Burying a hydrophobic patch is difficult when charged side chains surround it, because any charge that is shielded from water needs a partner in return. A largely helical surface of a DUF721 domain-containing protein from the FCB group posed this problem for a nanobody, with arginines and carboxylates lying among aliphatic and aromatic residues. All structures and binding outcomes described here were computed, and none was checked by experiment.

Target sequence: MTEDPNVTRLKKSTTLGDALRELVRNLGMEGKLEEQQAVERWPRVVGERVAAHARAVFFDGGKLFVECDSATWSQELHYMKPDILNRLDRSFGRPLVRDIIFTNTRR

Starting nanobody sequence: QLQLVESGGGLVQAGGSMRLSCAASRNSLFMYTGWHRQAPGKQRELVAKIYASKIDYADSVKGRFTISRDNTKNTVYLQMNSLKVEDTAVYYCAAREVLSPDLYWGQGTQVTVSS

Predicted starting complex, target first:
């Protein structure tokens, strides 16, 4: 018994690869990845002590939503918002997070 | 514990320039960072501060000194230009983290301006 020496190959276009990357971006999978990255990056940017009292909960429309343990935490972190946004910009290499919304955790 | 280490001091001629650095032992959100100085026989005085994001200077150094911050290096700088003999002092870095009662001080670095 002999194997057939002919091999048929399917060619993939580099144009198809480019189209797939653009499709992934346009379907909003980029937005889900950005949400995950923004929420995950928060503790590294603000530090463990702050993250223990202020948790990033979701990211939508350029806004990062952060729940704080108390009004005192949300108030002082509000004053630090320019510093925190700068740290987030450097962490992402671009201005992904345009604003941070601080709220208090439900009782 | 948070530690602050100053560097960059030394001897400089009047009219010269010098940059001080203050490195923090951890990356933290600082509500306050500042430079203070104490000349022989005088009380410690504020030179420059960053409170939240607002920068303020003592009148005696306005236009000559610039405070800045590099969060990637956990370091605060004091650029001192057009130095005068009156600027001779030990310079101290001070900082307070957000929602902390503690104000931390460095050990100080000597700046001597000769005529």
């Amino acid at each position: 018994m002999t194997e057939d020496p002919n091999v048929t190959r399917l060619k993939k276009s580099t144009t198809l690869g480019d189209a797939l990357r653009e499709l992934v971006r346009n379907l909003g999978m980029e937005g889900k990845l950005e949400e995950q990255q923004a929420v995950e990056r928060w503790p590294r940017v603000v530090g463990e002590r702050v993250a223990a009292h202020a948790r990033a909960v979701f990211f939508d429309g350029g806004k990062l939503f952060v729940e704080c343990d108390s009004a005192t935490w949300s108030q002082e972190l509000h004053y630090m918002k320019p510093d925190i946004l700068n740290r987030l910009d450097r962490s992402f290499g671009r201005p992904l997070v345009r604003d941070i919304i601080f709220t208090n955790t439900r009782r | 514990q948070l530690q602050l280490v100053e560097s960059g001091g030394g001897l400089v001629q009047a009219g010269g320039s010098m940059r001080l650095s203050c490195a923090a032992s951890r990356n933290s959100l600082f509500m306050y960072t500042g430079w203070h100085r104490q000349a022989p026989g005088k009380q410690r005085e504020l030179v420059a501060k960053i409170y939240a994001s607002k920068i303020d200077y003592a009148d005696s150094v306005k236009g000559r000194f610039t405070i800045s911050r590099d969060n990637t290096k956990n370091t605060v700088y004091l650029q001192m230009n057009s130095l005068k003999v009156e600027d001779t002092a030990v310079y101290y870095c001070a900082a307070r983290e957000v929602l902390s009662p503690d104000l931390y001080w460095g050990q100080g670095t000597q700046v001597t301006v000769s005529s």

In the starting model, the binder's CDR1 placed L29 against target V46, V50, I84 and R87, while its CDR3 met target R49, T72, W73, E76 and M80. Each step made a substitution in the incumbent, the best design so far, and only improvements were carried forward.

Step 1 introduced M31R in CDR1, and predicted affinity rose. The methionine had rested on target E76, Y79 and M80. Arginine gave up M80 but still lay along E76 and Y79, and it formed a salt bridge with E76. Elsewhere, binder N27 gained a hydrogen bond to the target R44 backbone, binder V98 reached target W73, and the backbone of binder L99 switched its hydrogen bond from target E76 to R49. A long side chain ending in a positive charge plausibly suited this partly acidic patch, and M31R was kept.

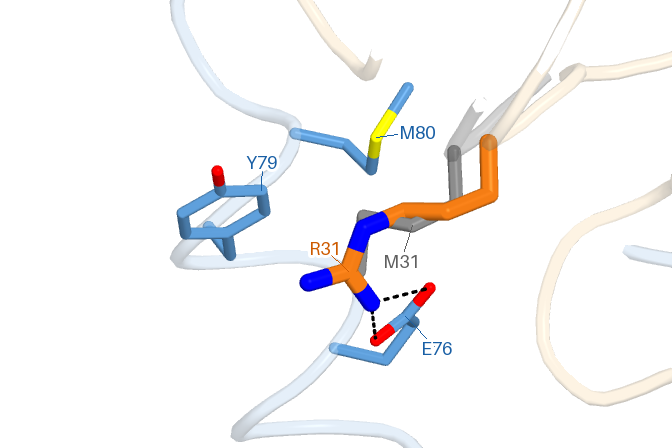
M31R is shown with the old side chain in gray, the new one in orange, and target E76, Y79 and M80 in blue. Each close-up shows one of several predicted models, with close polar atoms joined by dashes; some don't hold up in repeat predictions, and the text doesn't count them.

In step 2, S100T in CDR3 left predicted affinity essentially unchanged. Serine and threonine each only grazed target R49, so the added methyl group apparently had little to pack against.

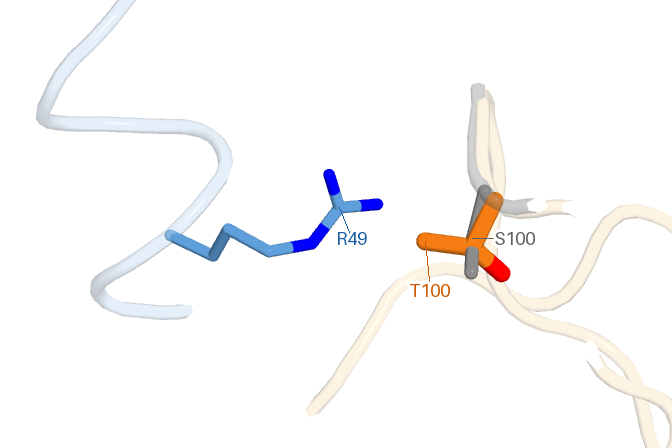
S100T is shown beside target R49.

At step 3, S100E performed on a par with the incumbent in silico. Glutamate turned the marginal contact with target R49 into a salt bridge, but binder N27 lost its hydrogen bond to target R87. These effects may have cancelled, or an ion pair at the rim may have been worth little.

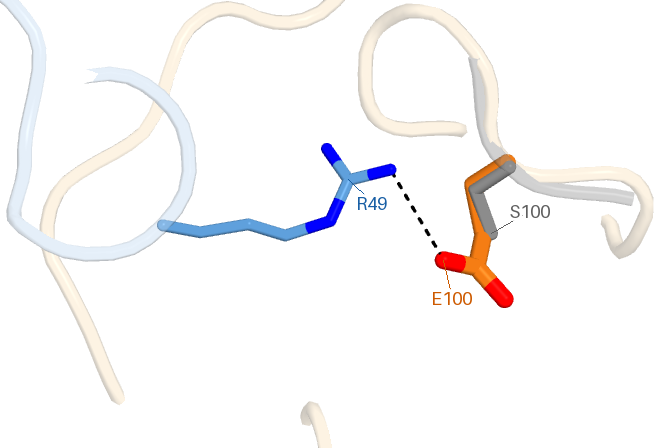
S100E is drawn with target R49.

Step 4, S53N in CDR2, made no appreciable difference to predicted binding. Serine had only brushed target P82, whereas asparagine lay against P82 and D83 and hydrogen-bonded to the D83 backbone. The cost of stripping water from the amide may have offset these gains.

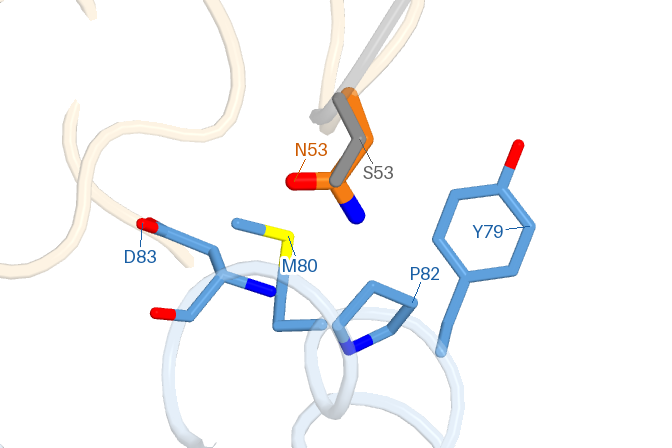
S53N appears with target Y79, M80, P82 and D83.

With N27E in CDR1, at step 5, predicted affinity fell. Asparagine had hydrogen-bonded to target R87 and the backbone of R44, while glutamate merely skirted R44, V45, G47 and R87. A carboxylate cannot donate a hydrogen bond to a backbone carbonyl, which probably mattered more than its attraction to the nearby arginines.

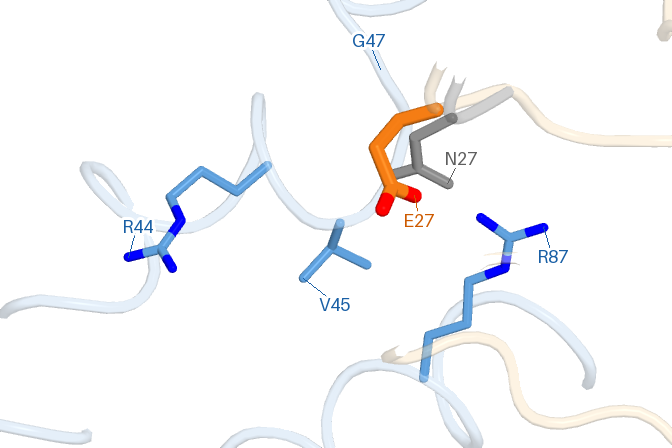
N27E is shown among target R44, V45, G47 and R87.

The calculation disfavored L29Y, the CDR1 substitution of step 6. Tyrosine kept leucine's contacts with target V50, I84 and R87, exchanged V46 for M80, and hydrogen-bonded to D83. However, binder N27 and S28 lost their hydrogen bonds to the target, suggesting that the larger ring displaced the neighboring stretch of loop.

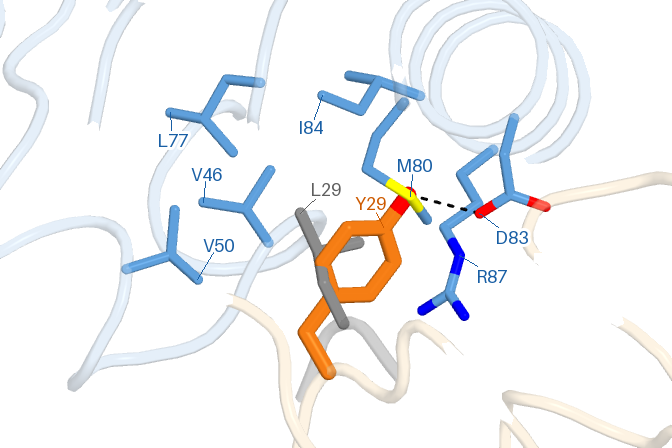
L29Y is drawn with target V46, V50, M80, D83, I84 and R87.

Step 7 made R31L in CDR1, and predicted binding was much weaker. Leucine still touched target E76 but could not form the salt bridge and no longer reached Y79. The contacts of binder N27 with target R44 and of binder V98 with target W73, which had arrived with the arginine, also disappeared.

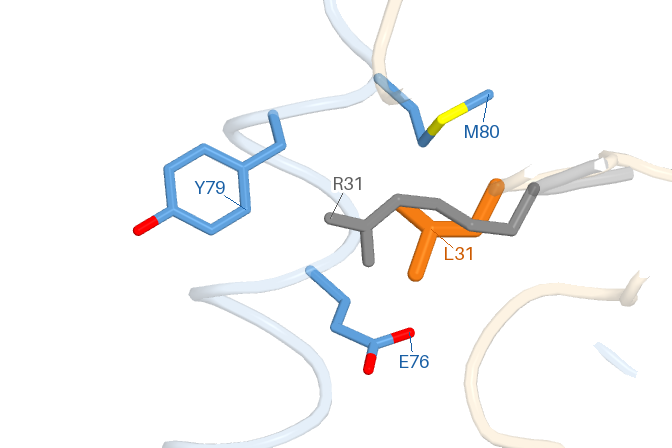
R31L appears beside target E76, Y79 and M80.

R31N, in step 8, underperformed in silico. Asparagine hydrogen-bonded to target E76 without reproducing the arginine's packing or charge pairing, and binder L29 shifted from target V46 to M80. Polarity alone seemed insufficient at this position.

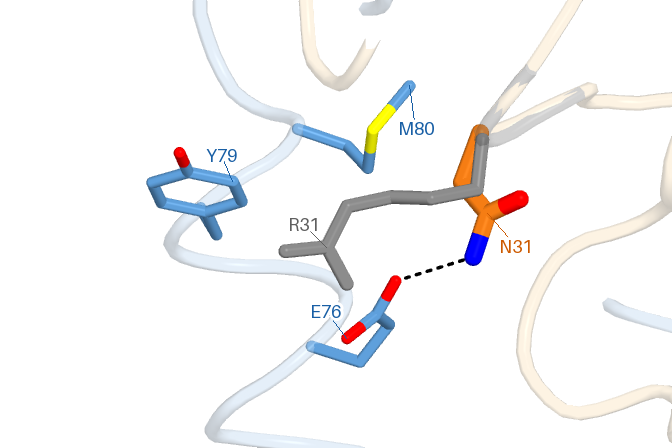
R31N is shown with target E76, Y79 and M80.

In step 9, E97A in CDR3 gave a lower predicted affinity. Glutamate and alanine each made only glancing contact with target R49, so direct contacts did not explain the result. The loss of a longer-range attraction to that arginine was one possibility.

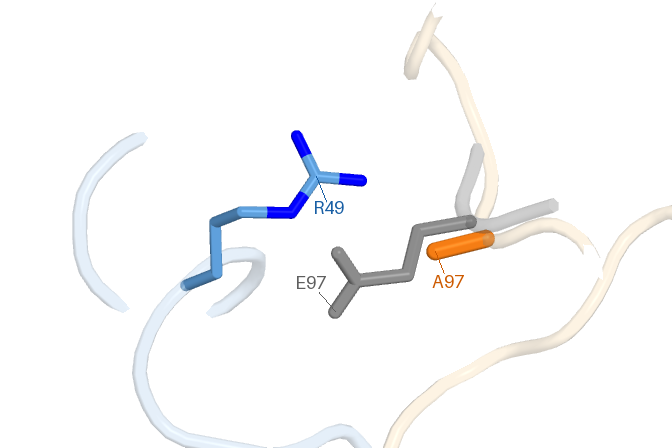
E97A is drawn next to target R49.

After S100Q in CDR3, at step 10, predicted affinity held level. Glutamine packed against target R49, which serine had scarcely reached, but the extra contact appeared to contribute little, and serine stayed.

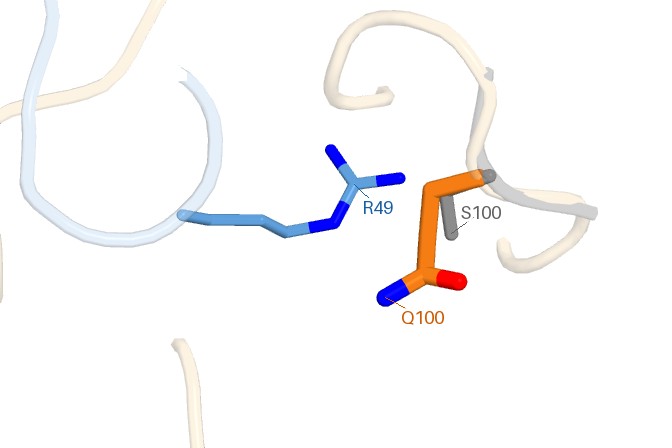
S100Q appears with target R49.

Step 11, S53T in CDR2, was neutral in the calculation. The serine's faint contact with target P82 gave way to no consistent contact at all, suggesting that a short hydroxyl side chain did little here.

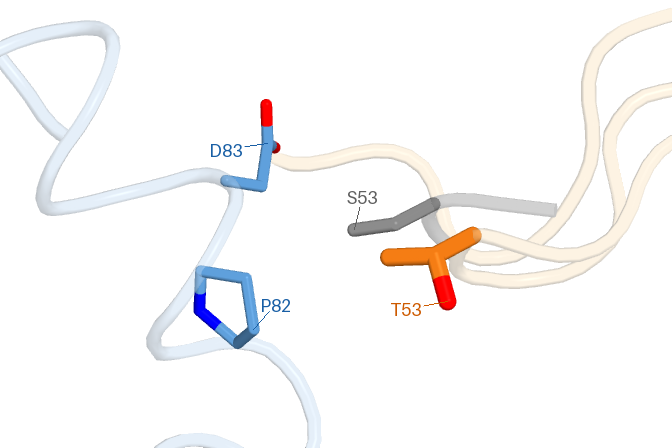
S53T is shown near target P82 and D83.

Step 12 placed E97W in CDR3, and predicted binding was weaker. Tryptophan lay against target R49 more fully than glutamate had. Since both a small and a large neutral replacement fared worse, the negative charge was the likelier source of this position's value.

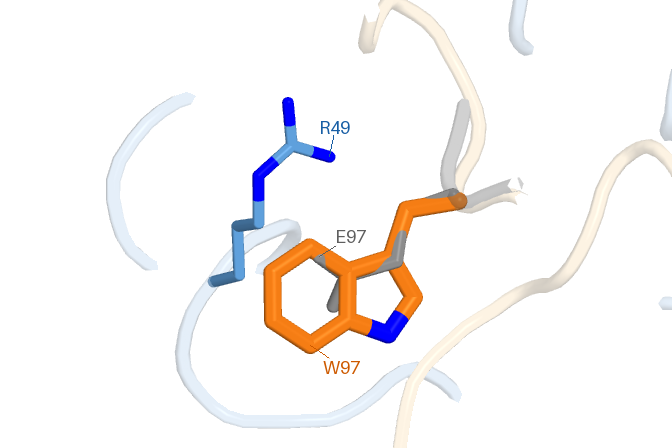
E97W is drawn beside target R49.

N27D in CDR1, at step 13, was disfavored by the calculation. Aspartate formed a salt bridge with target R87 but lost the hydrogen bond to the R44 backbone. Because it is nearly the same shape as asparagine, this result, together with N27E, pointed to the amide's hydrogen-bond donor as the important feature.

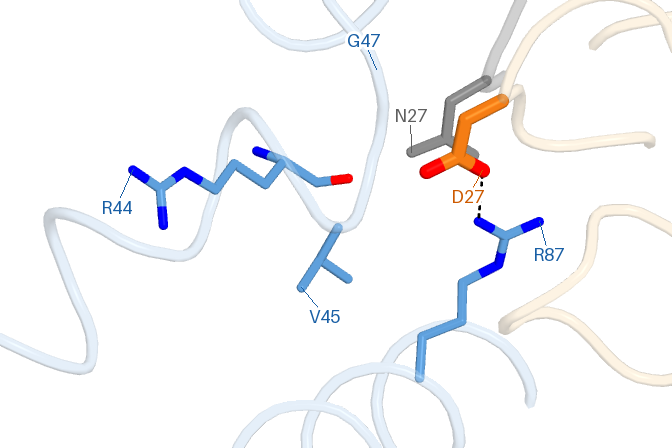
N27D appears among target R44, V45, G47 and R87.

Step 14 introduced R31I in CDR1, for which predicted affinity was lower. Isoleucine contacted target E76 and M80, forfeiting Y79 and the salt bridge. As with leucine, binder N27 let go of target R44 and binder V98 of target W73. Every uncharged residue tried here trailed arginine, consistent with a preference for its charge and reach.

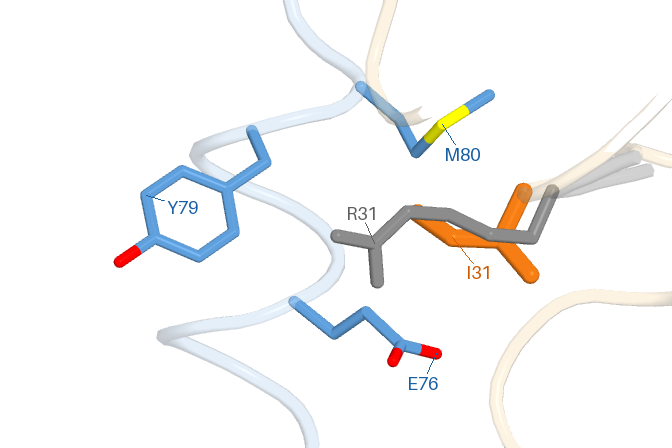
R31I is shown beside target E76, Y79 and M80.

With V98Y in CDR3, at step 15, predicted affinity fell sharply. Valine had nestled against target W73, E76 and M80 while its backbone hydrogen-bonded to R49. The tyrosine variant could not be placed reliably on the target, so its contacts were unknown, although a ring too bulky for the valine's space was a reasonable inference.

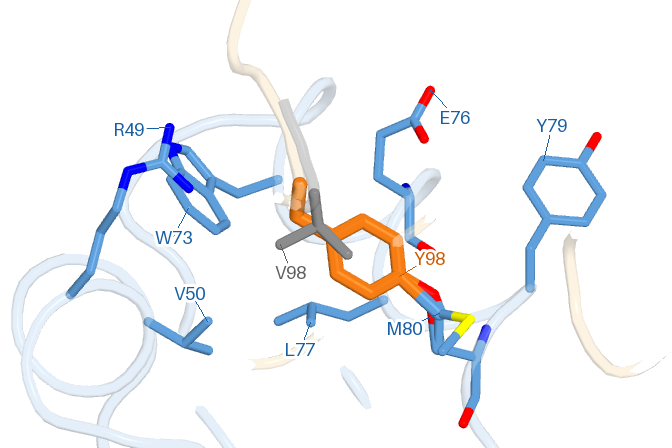
V98Y is drawn with target residues including R49, W73, E76 and M80.

In step 16, T33Q in CDR1 outperformed the incumbent in silico. Neither side chain engaged the target consistently, and binder N71 lost a hydrogen bond to target D83, so the contacts offered no explanation. The substitution was carried forward, making M31R/T33Q the incumbent.

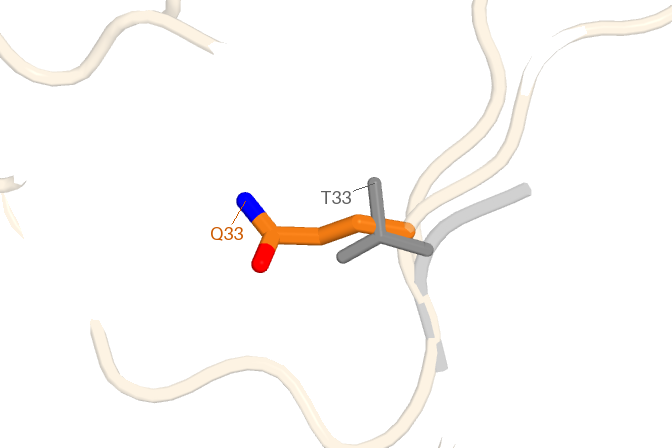
T33Q is shown with no target residue close enough to be drawn.

Step 17 made S53M in CDR2, and predicted binding was stronger. In the incumbent, serine only grazed target D83, whereas methionine extended across V7, Y79, M80 and P82. Its neighbors also engaged the target's N-terminus: binder I50 met target D4, binder K54 met target M1, and binder I55 formed a main-chain hydrogen bond with target T2. A long, flexible, nonpolar side chain apparently filled a patch that serine, threonine and asparagine could not span. S53M joined the incumbent.

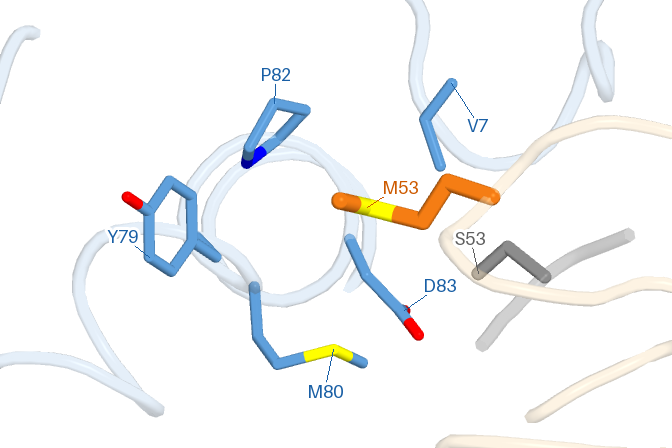
S53M appears with target V7, Y79, M80, P82 and D83.

For R26T in CDR1, at step 18, predicted affinity was far lower. Arginine had only a tenuous contact with target R49, and threonine had none that persisted, which hardly accounted for so large a change. Further away, binder A52 gained target Y79, but binder I50, M53 and K54 lost their packing against target D4, V7 and M1, respectively. The arginine may therefore have supported the binding geometry indirectly.

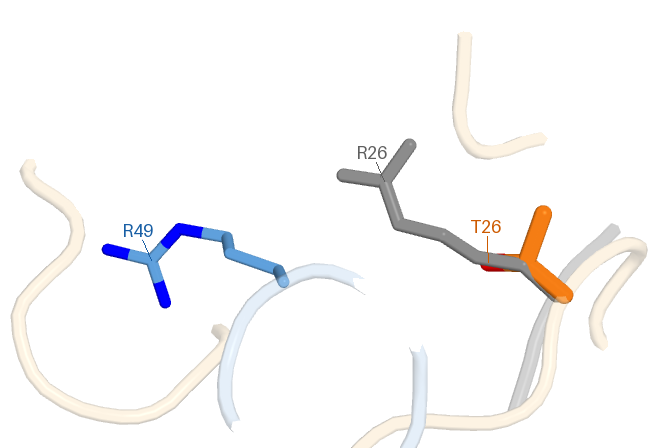
R26T is shown near target R49.

The best design overall was M31R/T33Q/S53M, with a confidently modelled interface and a predicted affinity far higher than that of the starting nanobody.

Final sequence: QLQLVESGGGLVQAGGSMRLSCAASRNSLFRYQGWHRQAPGKQRELVAKIYAMKIDYADSVKGRFTISRDNTKNTVYLQMNSLKVEDTAVYYCAAREVLSPDLYWGQGTQVTVSS

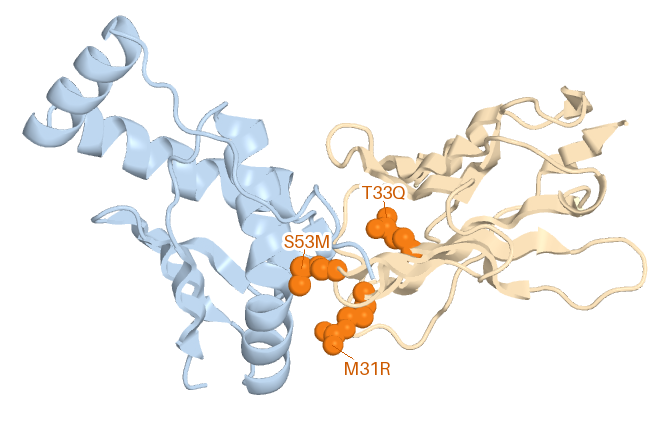
The whole final complex is shown with the target in pale blue, the binder in pale orange, and the side chains that differ from the start as orange spheres.

Taken together, the predictions favored a binder that met the target's hydrophobic patches with nonpolar side chains of fitting size: leucine at binder position 29 against target V46, V50 and I84, valine at 98 against target W73 and M80, and methionine at 53 between target V7 and the helix bearing Y79, M80 and P82. Around these, they favored arginine at binder position 31 to pair with target E76, asparagine at 27 to hydrogen-bond to target R87 and the R44 backbone, and glutamate at 97 near target R49. Binder R26 and Q33 were also preferred, for reasons that direct contacts did not reveal, while position 100 tolerated every polar residue tried without benefit. The substitutions to avoid, according to the calculations, were tyrosine at 29 or 98, an acid at 27, and the uncharged replacements tried at 26, 31 and 97. A new salt bridge or a larger side chain did not by itself raise predicted affinity, particularly when the hydrogen bonds of CDR1 were lost in exchange.